# Nanobody substitutions against glycine cleavage system H protein

Target, a bacterial glycine cleavage system H protein: MIVIEHFLGQSVEVPDDRRYHIPQGLWCCKQDAFLVFGLTQPALVLMGGIKDVDWLRQEGEPVQSGDSAIFAITGKILYLETPIPGTVHYHKTLKEHLDILGKDPYGEGWLFKIRPVGDPWEAYHSLALPEKYLASLQASEGCKNPQGLKGGVSGICKAVYSGIGQQKLSKS

Starting nanobody: QLQLVESGGGLVQAGGSMRLSCAASRNTDIVYEGWHRQAPGKQRELVAKIIDEFTSYADSVKGRFTISRDNTKNTVYLQMNSLKVEDTAVYYCAAFSYSSLRWYWGQGTQVTVSS

In silico complex, binder last:
């Protein structure tokens, strides 16, 4: 665990044992033929937490990289996209226990699995190493506002929103 | 404040059809709408939902009910076919407004299916 002690007024952790989809702040673990994805603790802090989730696609549906799979309600609306092609499989009971996202984000707080097309190891290794993800966080609102002061400088706030969770302001 | 108005409920024979409408009172940023129902003595259950372009249904109504949206009228519809006595309930529409980050509910419309 790598700790950022002052990240938007909070202490957050980032595992050093897995890979990352940087644009959305997703962690990934390989489990047999599946890649398991969840939101990182820094991503959850930047979003202001998750108020609700819903599944956009059917269980086991074929997906491509960039396909919308999860509708999430935060301080805004987010569409989480599948980072790699394969079949998508949801954490079906998560919607009834959303508090687990904050309590165990790197374990039971997983969102979905993908069974990749082709070699699962190749798909896993296409994702970013922890040090690249940590470097990406340096430009985030979390690191630019370590005490979590409300109202922050508007230019800084705008830059942070453009860099996390694929927030689609032009769609909304 | 967003208001949702249901219409189209009433009495129908088993095997019949009915169409419910839910009109939004103002132009809002609504991307998630659904129909719920509550039978006497039971919990409210989701029947159908539409999120952007994606639809889904409760297993009990799949193949019989269809949700659709007319964005030009700010209205969502529930087409109910092959109605059964167990479909008898108060039907509520719900919408999530992303501009206010709140759920809004209609007052409900009674649907009664007689044998």
């Amino acid at each position: 665990m790598i700790v950022i002690e002052h990240f938007l007024g909070q202490s957050v952790e980032v595992p050093d044992d897995r890979r990352y989809h940087i644009p959305q702040g997703l962690w990934c673990c390989k489990q047999d033929a599946f890649l398991v994805f969840g939101l990182t603790q820094p991503a959850l802090v930047l979003m202001g937490g998750i108020k609700d989730v819903d599944w956009l696609r059917q269980e086991g549906e074929p997906v491509q990289s960039g396909d919308s799979a999860i509708f999430a309600i935060t301080g805004k609306i987010l569409y989480l996209e599948t980072p790699i092609p394969g079949t998508v499989h949801y954490h079906k009971t998560l919607k009834e226990h959303l508090d687990i996202l904050g309590k165990d984000p790197y374990g039971e707080g997983w969102l979905f699995k993908i069974r990749p097309v082709g070699d699962p190891w190749e798909a896993y290794h296409s994702l970013a190493l922890p040090e690249k993800y940590l470097a990406s966080l340096q430009a985030s609102e979390g690191c630019k506002n370590p005490q979590g002061l409300k109202g922050g400088v508007s230019g800084i706030c705008k830059a942070v929103y453009s860099g996390i969770g694929q927030q689609k302001l032009s769609k909304s | 404040q967003l208001q949702l108005v249901e219409s189209g409920g009433g009495l129908v024979q088993a095997g019949g059809s009915m169409r419910l409408s839910c009109a939004a009172s103002r132009n809002t940023d609504i991307v998630y709408e659904g129909w719920h129902r509550q039978a006497p003595g039971k919990q409210r259950e989701l029947v159908a939902k539409i999120i952007d372009e994606f639809t889904s249904y409760a297993d009990s109504v799949k193949g019989r009910f269809t949700i659709s949206r007319d964005n030009t009228k700010n209205t969502v519809y529930l087409q109910m076919n092959s109605l059964k006595v167990e479909d008898t309930a108060v039907y509520y529409c719900a919408a999530f407004s992303y501009s206010s980050l709140r759920w809004y509910w209609g007052q409900g419309t009674q649907v009664t299916v007689s044998s």

The site lies mostly on strands and adjoining loops, where the acidic target residues D52 and D54 sit beside the hydrophobic target residues L56, F71, I73 and I77. Numbering is sequential along each chain and follows no antibody scheme.

In the starting binder, V31 and Y32 of CDR1 rest on target F71, and Y32 hydrogen-bonds to target D54. In CDR2, K49 forms a salt bridge with target D54, while I51 and F54 cover target L56. In CDR3, F96, Y98 and L101 lie along the stretch from target I73 to I77.

All structures and effects on binding here are computational predictions, and none is measured. Each design is built on and compared with the template, the best binder so far.

## The binding loops across the strands

The S56→N + L101→F form of the binder is predicted to grip the target more tightly. S56 has no stable partner, whereas N56 hydrogen-bonds to the backbone of target R57, and neighbouring T55 gains a backbone hydrogen bond to target Q58. L101 reaches only target G75, but the broader phenylalanine also covers target I73 and K76. Either change could supply the gain, and both enter the template.

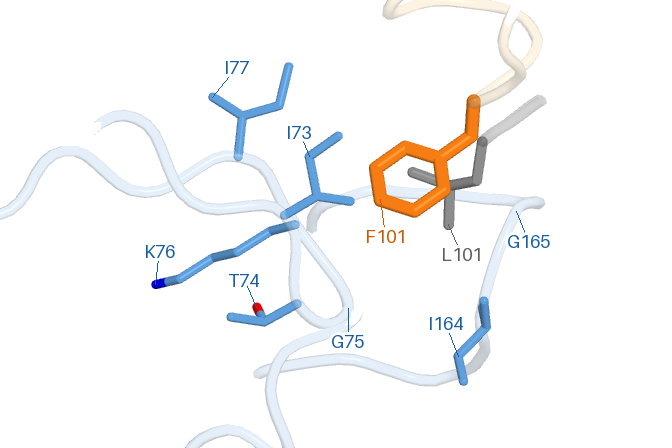
L101→F near target I73, G75 and K76, with the old side chain gray, the new one orange and target residues blue. Dashes in these pictures mark polar contacts in a single prediction; the discussion ignores those that don't recur across predictions.

The V31→P + Y32→W variant, modelled in complex with the target, is seemingly no different as a binder. Proline rests on target F71 as valine does. Tryptophan, another aromatic hydrogen-bond donor, repeats tyrosine's bond to target D54 and its packing against target D54 and F71. The template stays as it is.

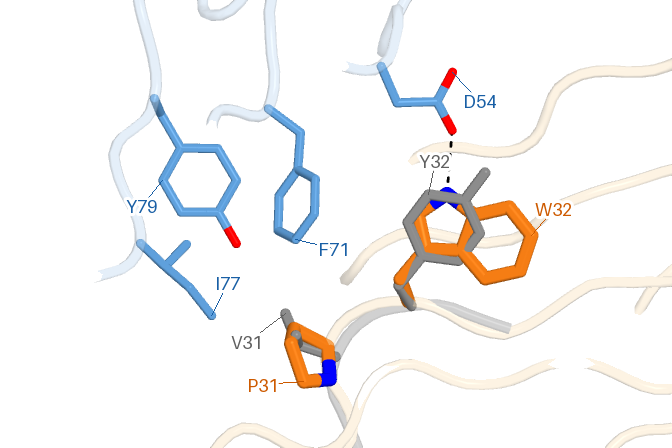
V31→P and Y32→W beside target D54, F71, I77 and Y79.

For Y32→R + F101→Y, the model expects binding to rise. Arginine replaces a neutral hydrogen bond with salt bridges to target D52 and D54 and still lies against target F71, a plausible match for acids bordering a hydrophobic patch. Y101 sits on target K51 and I73, leaving target G75 and K76. Elsewhere, V31 gains contact with target I77 as F96 loses it, Y57 makes a backbone hydrogen bond to target Q58, and Y98 bonds to the backbone of target G75. Both substitutions are carried forward, though this comparison cannot separate their effects.

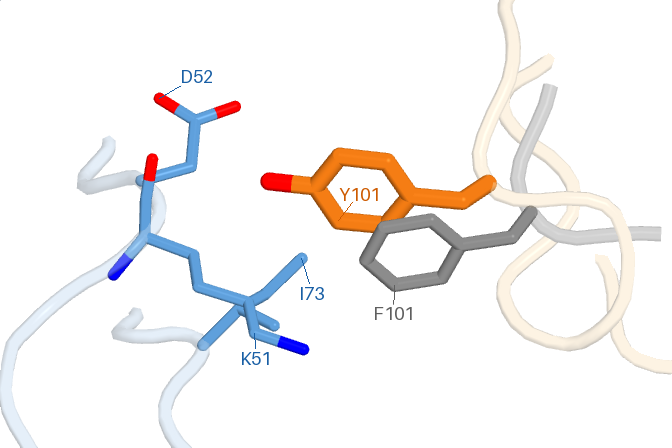
F101→Y near target K51, D52 and I73, with the old binder laid onto the new pose.

The R32→K + F54→L form is predicted to hold the target less tightly and is set aside. Lysine keeps the salt bridges but no longer packs against target D54. F54 spans target L56, R57 and S68, whereas the smaller leucine reaches only target L56. Reduced packing at either position may be the cost, despite a new contact between binder D52 and target Y79.

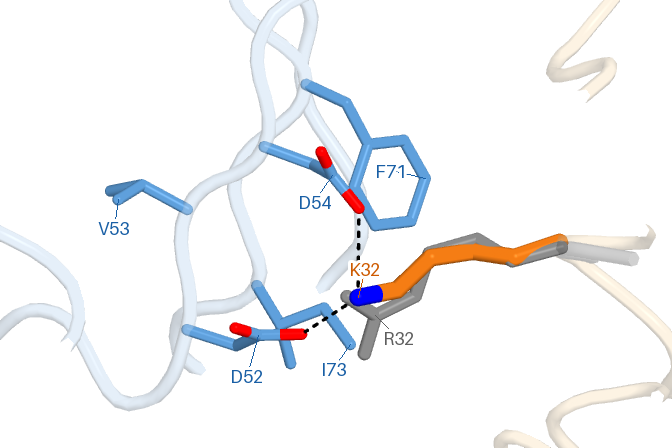
R32→K among target D52, D54, F71 and I73.

## CDR2 and the target loop from L56 to Q58

Modelled with the target, the N56→Y + Y101→D variant seems a far weaker binder and is dropped. It has no reliable placement, so only the template's contacts can be read. There, N56 bonds to the backbone of target R57 and rests against target Q58, a fit that a bulky ring may spoil. Aspartate at 101 also removes the ring lying on target K51 and I73.

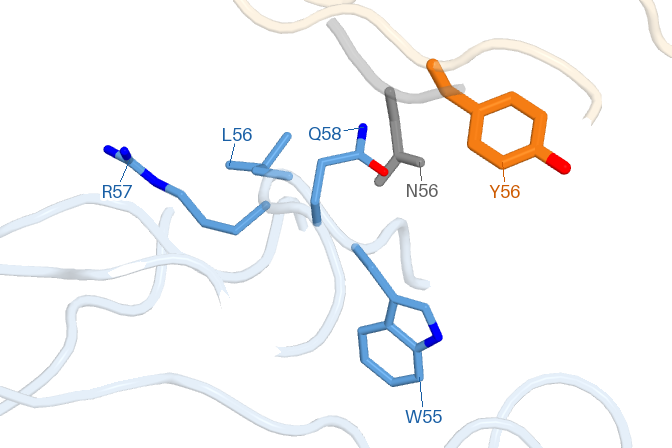
N56→Y beside target W55, L56, R57 and Q58.

For T55→R + N56→Y, the model expects binding to fall sharply, and the template stands. The bound arrangement is again uncertain. T55 bonds to target Q58 through the backbone, which arginine could in principle preserve, though threonine's branched side chain may help shape this segment. Tyrosine at 56 is shared with the previous design, making it a suspect without isolating it.

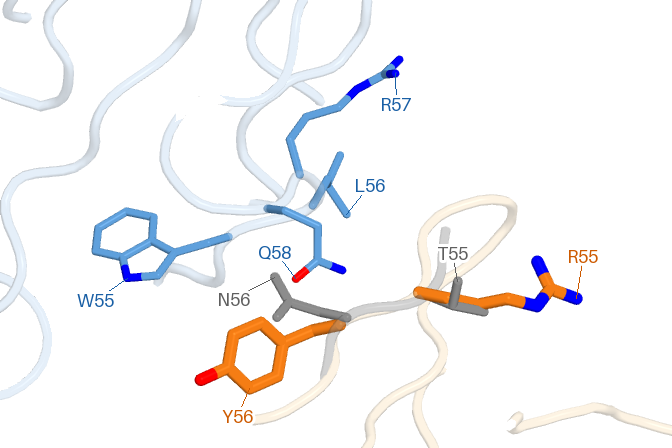
T55→R and N56→Y near target W55 to Q58, with the variant laid onto the earlier design's pose.

The N56→F + Y57→R form is predicted to grip far less tightly and is not kept. No dependable complex emerges. Phenylalanine has no side-chain donor to replace asparagine's bond to target R57, and arginine may disturb the backbone bond from position 57 to target Q58. The repeated losses suggest that position 56 suits a small polar residue, although each ring there arrives with another substitution.

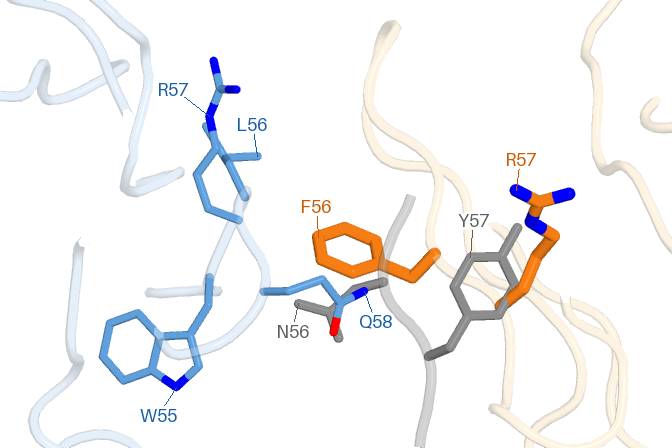
N56→F and Y57→R beside target W55, L56, R57 and Q58.

The K49→N + F54→N variant appears, in the model, to be a much weaker binder and is discarded. Its position on the target is unresolved. In the template, K49 pairs with target D54 and bonds to the backbone of target W55, while F54 covers target L56, R57 and S68. Short, neutral asparagines presumably supply neither the charge nor the nonpolar surface.

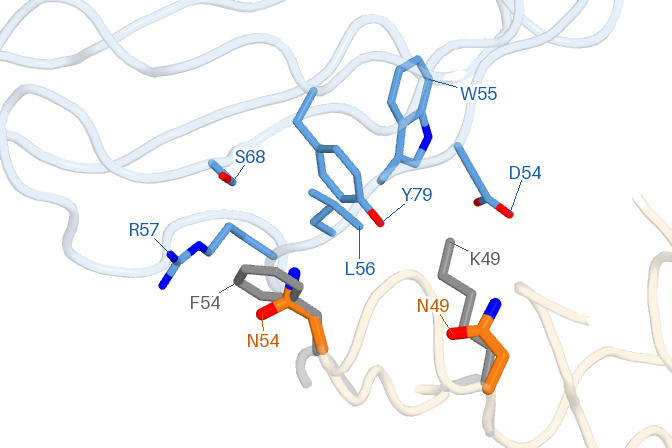
K49→N and F54→N near target D54, W55, L56 and S68, with the variant laid onto the earlier design's pose.

## CDR1, the aspartates and target F71

For R32→N + Y98→F, binding is expected to fall, so the template is retained. N32 hydrogen-bonds to target D54 and touches target F71 but cannot form salt bridges. F98 stays on target I77 but lacks the hydroxyl that bonds to the backbone of target G75. Other contacts shift too: K49 loses its bond to target W55, and binder D52 gains one to target Y79. The missing charge, the missing hydroxyl or both could explain the decline.

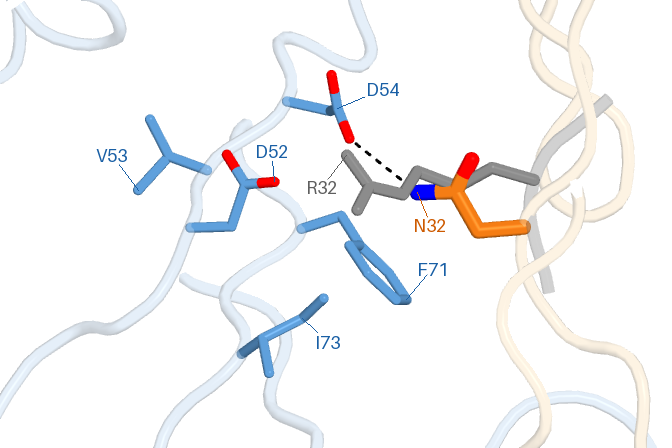
R32→N among target D52, D54, F71 and I73.

The R32→K form is predicted to grip about as tightly as the template, which keeps arginine. Lysine preserves the salt bridges to target D52 and D54 and the packing on target D54 and F71. It takes over from K49 as the like charge near target K95, and the Y57 backbone bond to target Q58 disappears. Positive charge seems to be the main need here, which points to F54→L as the likelier cause of the loss with R32→K + F54→L.

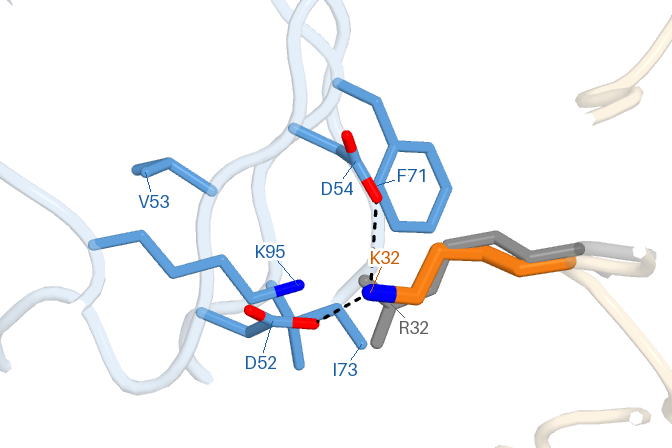
R32→K with target D52, D54, F71 and K95.

The V31→I variant, modelled on the target, seems neither stronger nor weaker, and valine stays. Isoleucine covers the same target residues, F71 and I77. Hydrogen bonds appear from binder D52 to target Y79 and from Y98 to the backbone of target K76, but they bring no evident benefit.

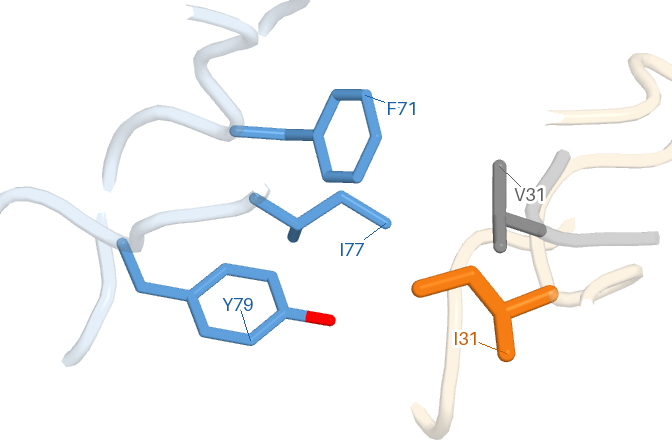
V31→I beside target F71, I77 and Y79.

## CDR3 and the wider hydrophobic surface

For Y101→R, the model expects binding to hold. Tyrosine lies against target K51 and I73, whereas arginine only grazes these and target T74 and G75. The Y57 backbone bond to target Q58 is also lost. The contacts do not explain why this looser fit is tolerated, and the template is unchanged.

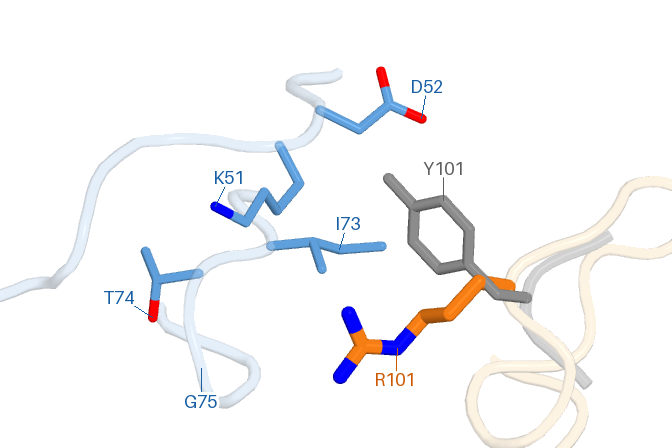
Y101→R near target K51, I73, T74 and G75.

The V31→W + R32→L form is predicted to hold the target far less tightly and is set aside. The model cannot place it with confidence. Leucine removes the charge that pairs with target D52 and D54, and tryptophan may be too large for valine's place on target F71 and I77, where the more compact proline and isoleucine are tolerated.

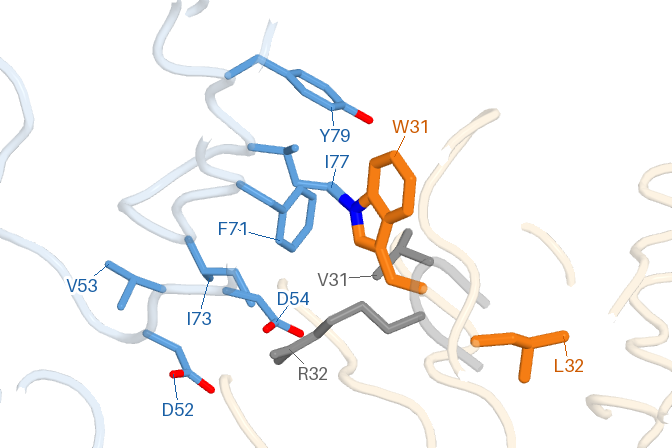
V31→W and R32→L among target D52, D54, F71 and I77.

In the modelled complex, the Y57→D + Y101→N variant is seemingly a weaker binder, and it is not adopted. D57 only brushes target Q58, and N101 has no lasting contact in place of the packing on target K51 and I73. The N56 hydrogen bond moves from the backbone of target R57 to that of target L56. Other designs lose the Y57 backbone bond without penalty, so the vacated CDR3 contact, the new negative charge or the CDR2 shift seems a likelier cause.

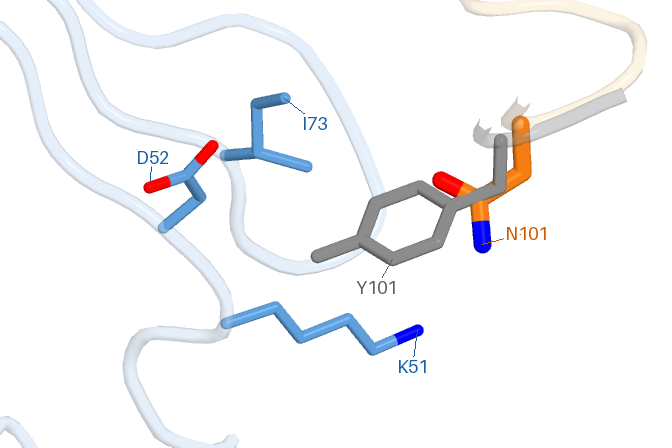
Y101→N near target K51, D52 and I73.

For F54→E + Y98→V, predicted binding falls steeply, and the template stands. There is no trustworthy complex to inspect. Glutamate puts a charge where a ring covers the hydrophobic target L56. Valine cannot make tyrosine's bond to the backbone of target G75 and may be too short to reach target K76 and I77. Either loss could matter.

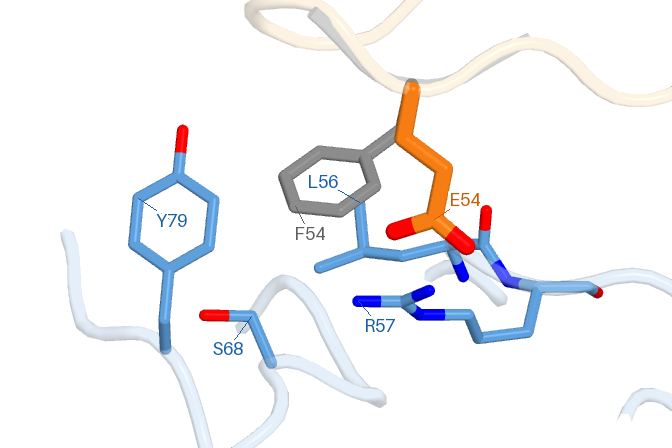
F54→E near target L56, R57 and S68, with the variant laid onto the earlier design's pose.

The Y101→F form is predicted to grip more tightly and becomes the template. Both rings rest on target K51 and I73, so the contacts leave the gain unexplained; perhaps the hydroxyl gives up water without finding a partner. Restoring F101 also leaves Y32→R as the only difference from the S56→N + L101→F design, indicating that arginine drives the gain seen with Y32→R + F101→Y.

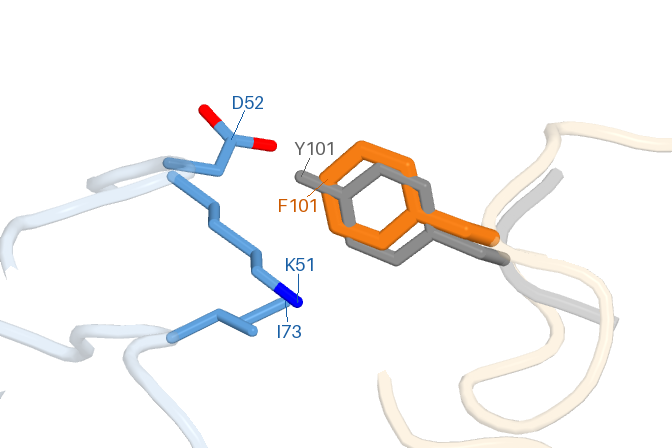
Y101→F near target K51, D52 and I73.

The R32→W + F101→W variant, modelled with the target, seems a far weaker binder and is dropped. W32 hydrogen-bonds to target D54 and touches target F71 but gives up the salt bridges. W101 spreads over target K51 and I73 through I77, while F54 loses its packing on target R57 and N56 its packing on target Q58. Tryptophan at 32 is tolerated earlier in place of tyrosine, so the lost charge, a displacement of CDR2 by the larger rings, or both may outweigh the broader CDR3 contact.

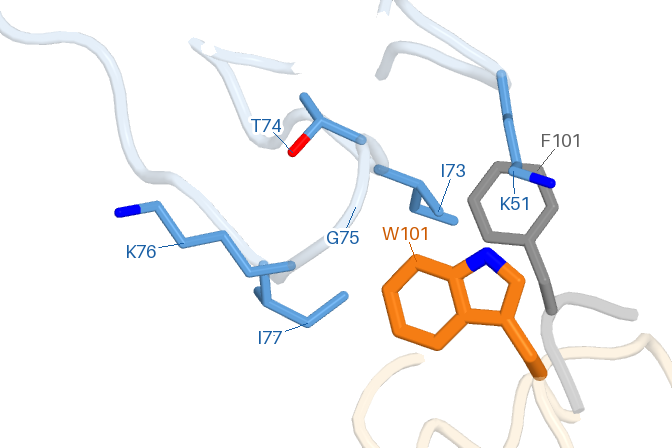
F101→W near target K51 and I73 to I77, with the old binder laid onto the new pose.

## The whole interface

The best design is Y32→R + S56→N + L101→F. It is predicted to bind far better than the starting nanobody, with moderate confidence in the modelled interface.

Its sequence: QLQLVESGGGLVQAGGSMRLSCAASRNTDIVREGWHRQAPGKQRELVAKIIDEFTNYADSVKGRFTISRDNTKNTVYLQMNSLKVEDTAVYYCAAFSYSSFRWYWGQGTQVTVSS

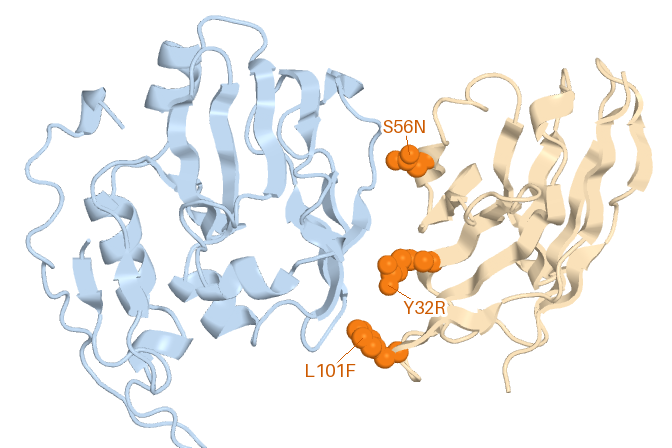
The whole final complex, with the target pale blue, the binder pale orange and the substituted R32, N56 and F101 as orange spheres.

The predictions favor a long, positive side chain at binder position 32, arginine or lysine, facing target D52 and D54, with K49 also pairing with target D54. Around these charges they favor hydrophobic cover: a compact residue at 31 on target F71 and I77, and a ring at 54 on target L56. I51 and F96 add packing but are never varied.

At the edges, the predictions favor hydrogen bonds to the target backbone, from a small polar N56 to target R57 and from Y98 to target G75, though neither position is tested alone. At 101, phenylalanine is preferred against target K51 and I73, with tyrosine and arginine tolerated.

The designs predicted to bind less well strip the charge from 32 or 49, put a ring at 56, give up the ring at 54 or the tyrosine at 98, place a short polar residue at 101, or bring tryptophan to 31 or 101. These are the changes to avoid, bearing in mind that the evidence against them comes from paired substitutions.